# Mutations in a nanobody directed at TerB

The target was the tellurite resistance protein TerB from Planctomycetota.

Target sequence: MSLFDDVLGDSDAFSEKSFGPQEGFAGILISASACDGHTSDEEVRGVMKILGRMKLYSRLSDSNFGSMMDRLLGVLKKGGPEKLIQKSIPAIPPELRETAFVNACDIVLADGVVENDEKEFIDQMMRQLEIEGNRAKTIIKVMVYKNKG

Starting nanobody, numbered sequentially along the chain: QVQLVESGGGLVQAGGSLRLSCAVSGRTSGIKTAGWFRQAPGKEREFVATIALSDGTTLYADSVKGRFTISRDTAKNMVFLQMNSLKIEDTALYYCAVSYLSLELLLDGRPIYFYWGQGTQVTVSS

Predicted starting complex, target first:
């Protein structure tokens, strides 16, 4: 009975170590690729390509980068996009919020077909990343122009 | 920094057998999955077989099931493809590949591969 303080505090808190900025940013992009309920190998490769160009990941070895991706895909498989978003949002540095939103919109709008799942995801990201409404509208319009070709 | 070198290719008559080897060297720590792919002239590269290095779980393309066997020797950092009952349509350049991703985490069960070998030619004659 006295040990249940350990169980109550630890069972809910022990599950996994918290996300840092690298996991948080990557987690949002992976969630965007899975917002319609499935993710392809091509979409995951696209996410990895985006991350590989960022300074945030420039010092990771291929092994550590692979382990990060494996961990995030594991969270996605076990808990779904909502669990991955929940863990990712708090880890996004404030200076990267717009960057995460831009890349998430690019991923969601890439095929030119925008359904309710994609619209709901973009709206959720705008709120949770605290993107100002006019700025979000501008970003979405730019991504529509980018993805017409 | 991972290097893959395939060997064991060659010319073989239909119905025959070959065993391909893939030597994996360099910073191999964290590699979880290995696979074989092939590409015939004028065609797209296609999946042949994959293996989880930790527990030996395998996945095969339908076209090779029952004829090909993927295996590994983790102590020697080797991956193998035993090819039996070879057909003319098995003629291709065969590639070994490795991944840091677990076999079971992607939707189609085939991980994204990080490193590829240069390939070894298999030619099946009538």
């Amino acid at each position: 009975m006295s040990l249940f303080d350990d169980v109550l505090g630890d069972s809910d808190a022990f599950s996994e170590k918290s996300f840092g900025p690298q996991e948080g940013f990557a987690g949002i992009l992976i969630s965007a690729s899975a917002c319609d309920g499935h993710t392809s190998d091509e979409e995951v490769r696209g996410v990895m390509k985006i991350l590989g160009r960022m300074k945030l990941y420039s010092r990771l070895s291929d092994s550590n980068f692979g382990s990060m991706m494996d961990r995030l895909l594991g969270v996605l498989k076990k808990g779904g996009p909502e669990k991955l978003i929940q863990k990712s949002i708090p880890a996004i540095p404030p200076e990267l919020r717009e960057t995460a939103f831009v890349n998430a919109c690019d991923i969601v709008l890439a095929d030119g077909v925008v359904e309710n799942d994609e619209k709901e995801f973009i709206d959720q990201m705008m709120r949770q990343l605290e993107i100002e409404g006019n700025r979000a509208k501008t970003i979405i319009k730019v991504m529509v122009y980018k993805n017409k070709g | 920094q991972v290097q893959l070198v395939e060997s064991g290719g060659g010319l073989v008559q239909a119905g025959g057998s070959l065993r391909l080897s893939c030597a994996v060297s360099g910073r191999t720590s964290g590699i979880k999955t290995a696979g074989w792919f092939r590409q015939a002239p004028g065609k797209e590269r296609e999946f042949v077989a994959t293996i989880a290095l930790s527990d030996g779980t395998t996945l095969y393309a339908d076209s090779v099931k029952g004829r090909f066997t993927i295996s590994r020797d983790t102590a020697k950092n080797m991956v193998f493809l035993q090819m039996n009952s070879l057909k003319i349509e098995d003629t291709a350049l065969y590639y070994c590949a490795v991944s840091y991703l677990s076999l079971e985490l992607l939707l189609d069960g085939r991980p994204i591969y990080f490193y590829w070998g240069q390939g070894t030619q298999v030619t099946v004659s009538s």

All structures and changes in binding were computed predictions, not measurements.

## I112V

The first mutant shortened I112, in the nanobody's CDR3 loop, to valine. The isoleucine had rested against target residues D41, V44 and M48. As a variant of the parent sequence, I112V was predicted to be a far weaker binder, and it was discarded. It could not be placed reliably on the target, so no contacts explained why one methyl group mattered so much.

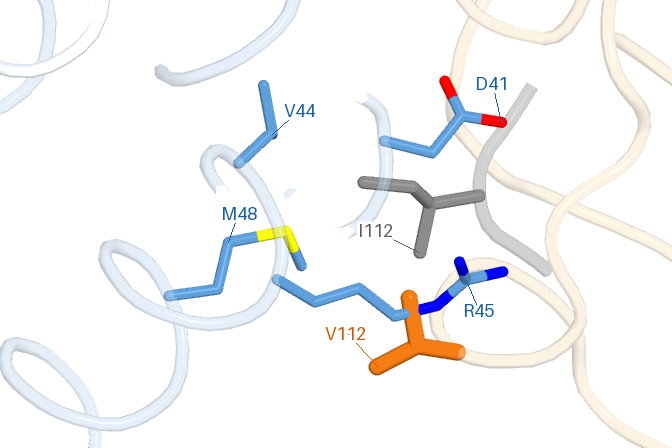
I112V overlaid on the parent pose, with the old side chain in gray, the new one in orange and target residues D41, V44, R45 and M48 in blue. Throughout, dashed lines are the polar contacts of just the one model drawn; the text follows the consensus of the predictions, so the two can differ.

## S102Y

Tyrosine replaced S102 in CDR3, a serine that had hydrogen-bonded to target D70 through both its backbone and its side chain. Predicted engagement of the target by the S102Y mutant waned sharply, and serine was retained. No dependable binding mode emerged. A large ring probably could not reproduce the close approach of the serine hydroxyl to the carboxylate.

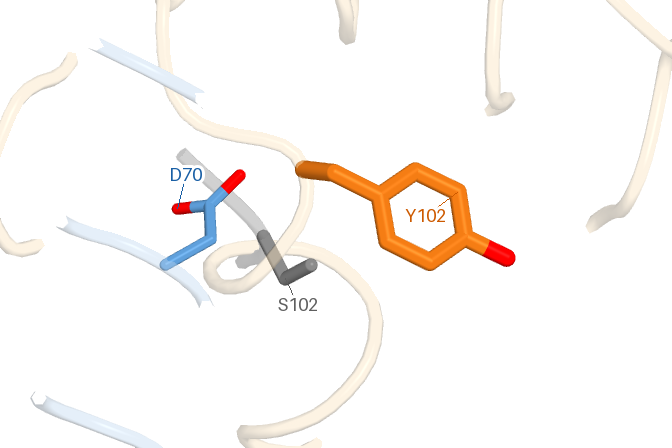
S102Y with target residue D70.

## I112P

Nanobody I112, with its contacts to target D41, V44 and M48, was next changed to proline. In this mutant, modelled recognition of the target was essentially intact, though without a gain the parent sequence stood. Proline still touched target V44 and M48 but no longer D41. Since valine had fared so badly, size alone could not explain the result; the ring may have compensated by restraining the loop.

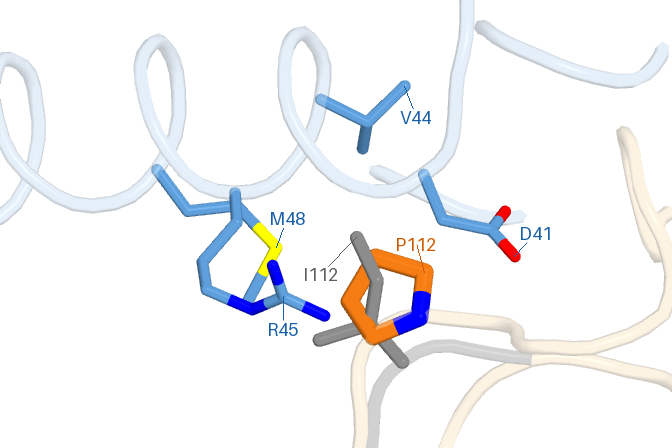
I112P with target residues D41, V44, R45 and M48.

## D108T

Threonine replaced D108 in CDR3, whose negative charge had lain close to that of target D41. The computed interaction lost much of its strength against the parent sequence, and the mutation was dropped. No reliable complex was obtained, and the original contacts did not account for the loss. The aspartate may have supported the loop's shape in a way that outweighed any repulsion.

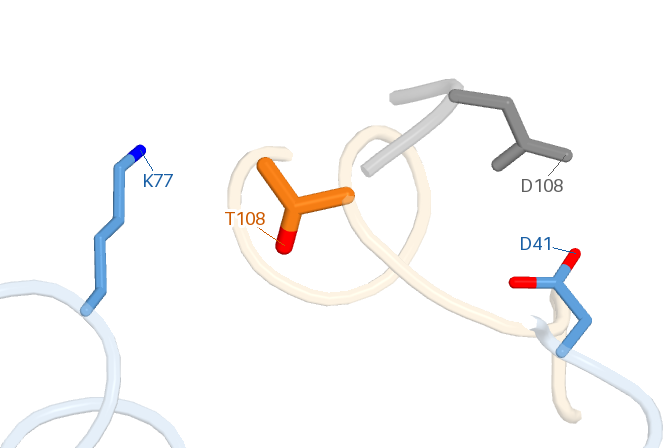
D108T overlaid on the parent pose, with target residues D41 and K77.

## L106V

L106 in CDR3, which had only grazed target D41, became valine. The mutant was predicted to be a weaker binder than the parent sequence, so leucine stayed. Its position on the target was uncertain. With so little direct contact at stake, the branching of valine near the backbone may have disturbed the loop itself.

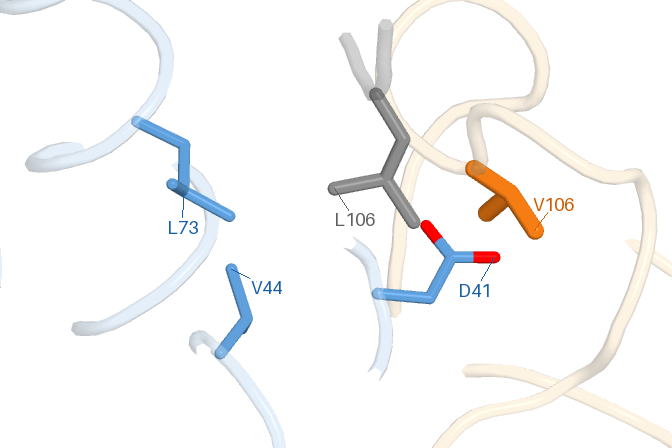
L106V overlaid on the parent pose, with target residues D41, V44 and L73.

## S29Y and I112L

This mutant combined S29Y in CDR1 with I112L in CDR3. The serine backbone had hydrogen-bonded to target S63, while the isoleucine had lain against target D41, V44 and M48. Modelled engagement fell steeply, and neither mutation was kept. No convincing arrangement of the two proteins was found. Added bulk at position 29, altered branching at 112 or both could have been responsible.

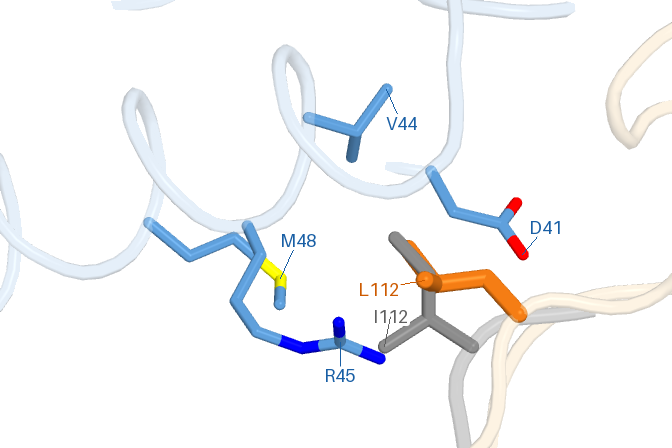
I112L with target residues D41, V44, R45 and M48.

## L101P

Proline replaced L101 in CDR3, which had packed against the target's helical residues M69 and D70. In the L101P mutant, predicted recognition was far poorer, and the parent sequence was retained. The complex was too uncertain to reveal new contacts. Proline has less reach than leucine and restricts the backbone, so it may have both removed packing and displaced the neighboring nanobody residue S102.

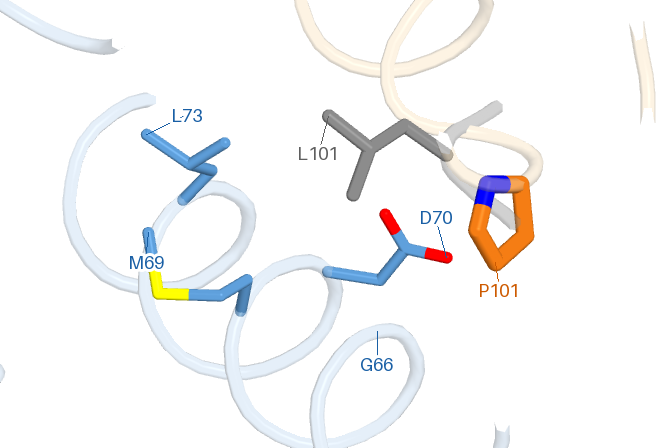
L101P with target residues G66, M69, D70 and L73.

## L107Y and P111G

Two CDR3 mutations, L107Y and P111G, were made together. The leucine had touched target T39, whereas the proline had made no consistent contact. The predicted interaction gained greatly in strength, and this mutant became the parent sequence.

Y107 lay against target loop residues T39 and S40 and formed a backbone hydrogen bond to target D41. The G111 backbone bonded to target D41 and R45, and nanobody L105 gained contact with target K77. The broader ring plausibly covered more of the target loop, while glycine supplied flexibility and an amide hydrogen that proline lacks. Neither mutation was tested alone, so the credit belonged to the pair.

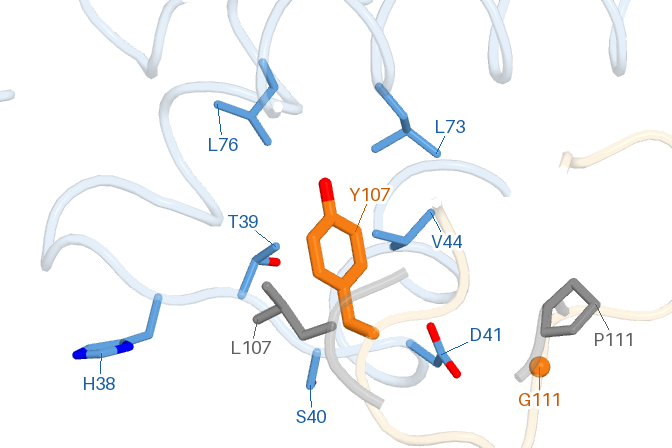
L107Y and P111G with target residues H38, T39, S40, D41, V44, L73 and L76.

## G109D and Y115G

The new parent sequence received G109D and Y115G, both in CDR3. G109 had brushed target D41, and Y115 had both packed against and hydrogen-bonded to target D62. The double mutant was computed to be a much weaker binder and was set aside. It had no well-defined placement on the target. Likely causes included a new negative charge near target D41 and the removal of the tyrosine side chain, but their effects could not be separated.

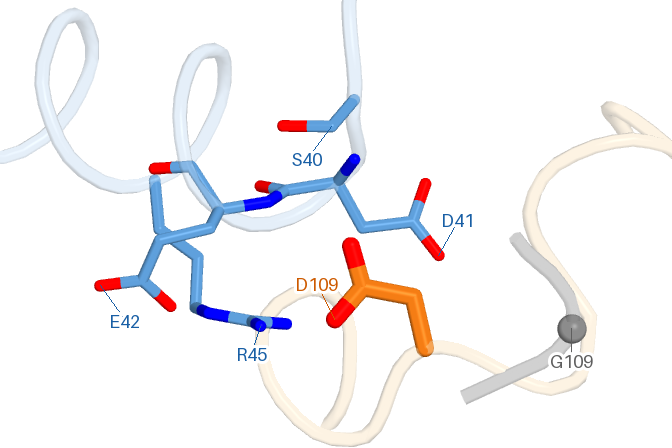
G109D overlaid on the parent pose, with target residues S40, D41, E42 and R45.

## Y107Q and I112H

Nanobody Y107 became glutamine and I112 became histidine. The tyrosine had contacted target T39, S40 and D41, and the isoleucine by then touched target D41, V44, R45 and M48. Predicted engagement waned markedly, and both mutations were rejected. No trustworthy complex resulted. Glutamine may have lost the aromatic packing, or the more polar histidine may have suited target V44 and M48 poorly; the mutant did not distinguish these possibilities.

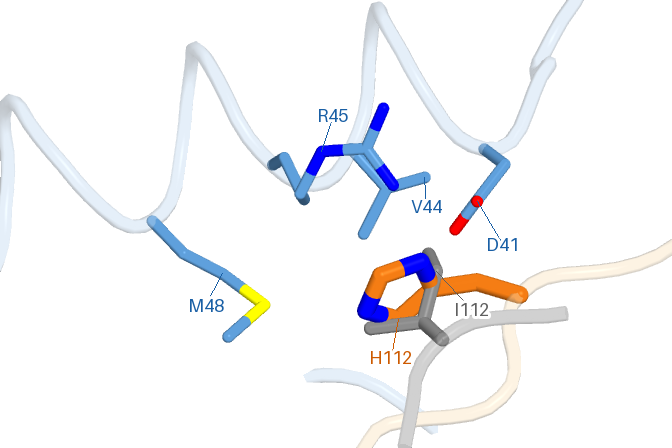
I112H with target residues D41, V44, R45 and M48.

## F114Y

F114Y added a hydroxyl to a CDR3 ring that had sat against target M48 and G66. In this mutant, modelled recognition was much poorer, so phenylalanine remained.

Y114 kept the contact with target M48 but not with G66. Nanobody L101 picked up target G66 while losing L73, I112 lost target D41, and Y115 no longer packed against target D62. The hydroxyl apparently fitted badly in this nonpolar spot, and accommodating it may have unsettled the surrounding interface.

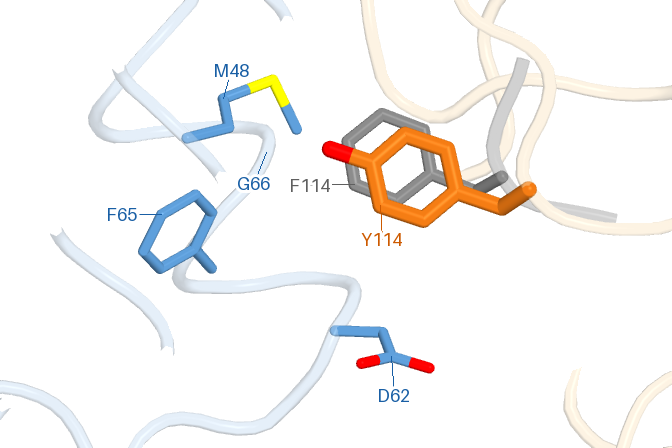
F114Y with target residues M48, D62, F65 and G66.

## Y100E

Glutamate replaced Y100 in CDR3, which had covered target D62, S63 and G66. The computed interaction lost considerable strength against the parent sequence, and the mutation was not carried forward. New contacts could not be assigned with confidence. A helical glycine such as target G66 leaves a shallow surface suited to a ring, and glutamate probably forfeited that packing while bringing a like charge toward target D62.

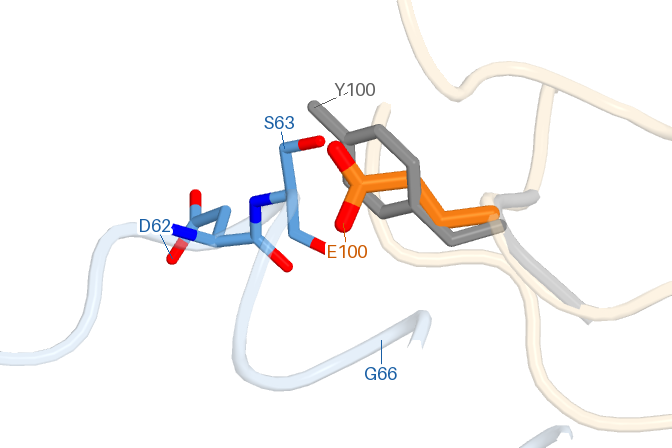
Y100E overlaid on the parent pose, with target residues D62, S63 and G66.

## Y100R

The same nanobody tyrosine, lying across target D62, S63 and G66, was then changed to arginine. Y100R was predicted to be a far weaker binder than the parent sequence, and tyrosine stayed. Again no reliable binding mode appeared. Since both charges had fared badly, loss of the aromatic ring was a likelier common cause than repulsion from target D62.

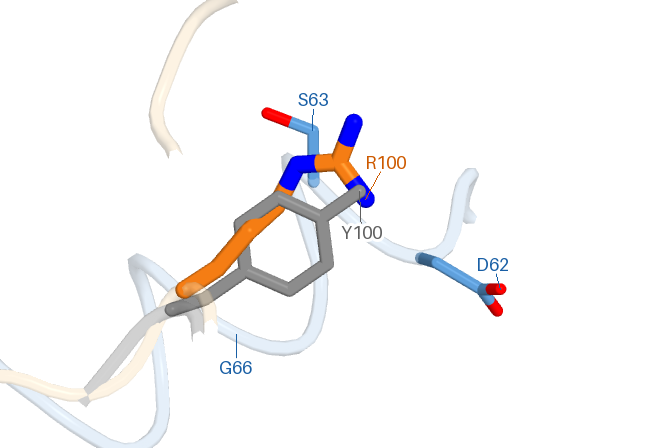
Y100R overlaid on the parent pose, with target residues D62, S63 and G66.

## R110G

Glycine replaced R110 in CDR3, which had made only marginal contact with target D41. Predicted engagement by the R110G mutant intensified, and it became the parent sequence.

G110 itself still scarcely reached target D41. Nanobody D108, however, exchanged its packing against that residue for a hydrogen bond to its backbone and a contact with target S40, while nanobody E104 came to rest against target K77. The benefit therefore seemed indirect: consecutive glycines at 109 to 111 may have let the loop settle into a better fit.

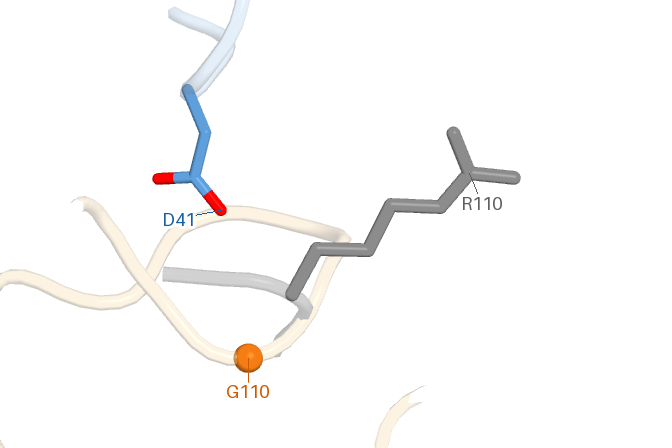
R110G with target residue D41.

## L105F

Phenylalanine replaced L105 in CDR3, which had touched target D70, L73 and K77. In the L105F mutant, modelled recognition was better, and the mutation was adopted.

The ring kept those contacts and added target G74, probably filling space that this glycine left on the helix surface. Nanobody E104 traded its backbone hydrogen bond and packing with target K77 for a salt bridge. Target D41 also gained packing from nanobody Y107 and a hydrogen bond from the G110 backbone.

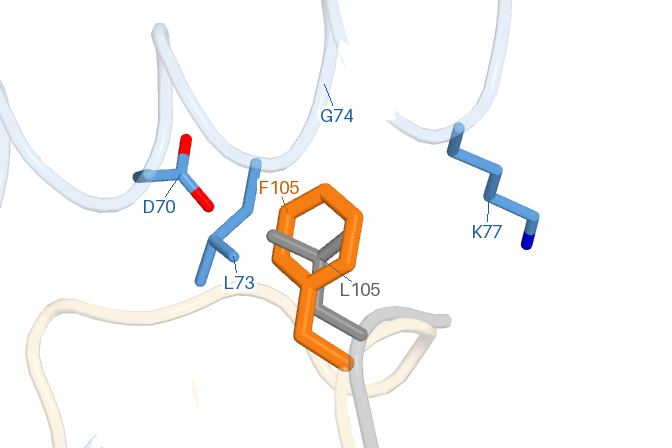
L105F with target residues D70, L73, G74 and K77.

## The design carrying L105F, L107Y, R110G and P111G

The best design overall was predicted to bind far better than the starting nanobody, and its interface was modelled with confidence.

Final sequence: QVQLVESGGGLVQAGGSLRLSCAVSGRTSGIKTAGWFRQAPGKEREFVATIALSDGTTLYADSVKGRFTISRDTAKNMVFLQMNSLKIEDTALYYCAVSYLSLEFLYDGGGIYFYWGQGTQVTVSS

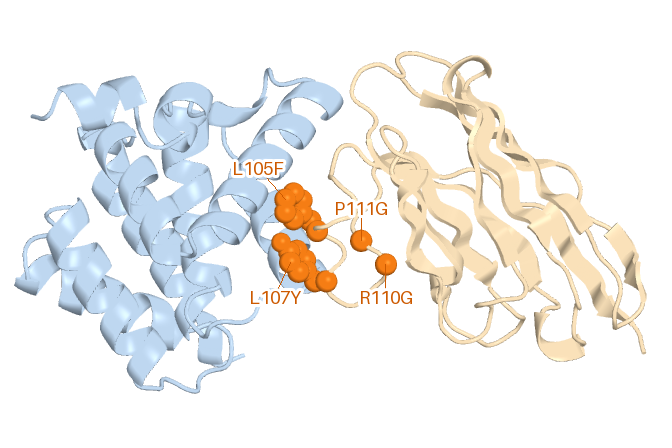
The final complex, with the target in pale blue, the nanobody in pale orange and the side chains that differ from the start as orange spheres.

## What the predictions favored

CDR3 carried most of the interface, and the predictions favored aromatic rings over the target's helical glycines: Y100 and F114 at target G66, and F105 at target G74. Nonpolar packing came from L101 against target M69 and from I112 against target V44 and M48, where proline was also tolerated in the starting design.

Polar contacts completed this surface. The small S102 hydroxyl and the positive K32 of CDR1 met target D70, E104 paired with target K77, Y115 bonded to target D62, and the S29 backbone reached target S63. Around target T39 to D41, the preferred arrangement was Y107, introduced together with G111, and a run of glycines at 109 to 111 offering backbone hydrogen bonds to D41.

In the nanobody, the predictions disfavored either charge at 100, proline at 101 and a bulky ring at 102. They also penalized the seemingly conservative L106V, I112V and F114Y, and favored keeping D108 over threonine despite the nearby negative charge on the target.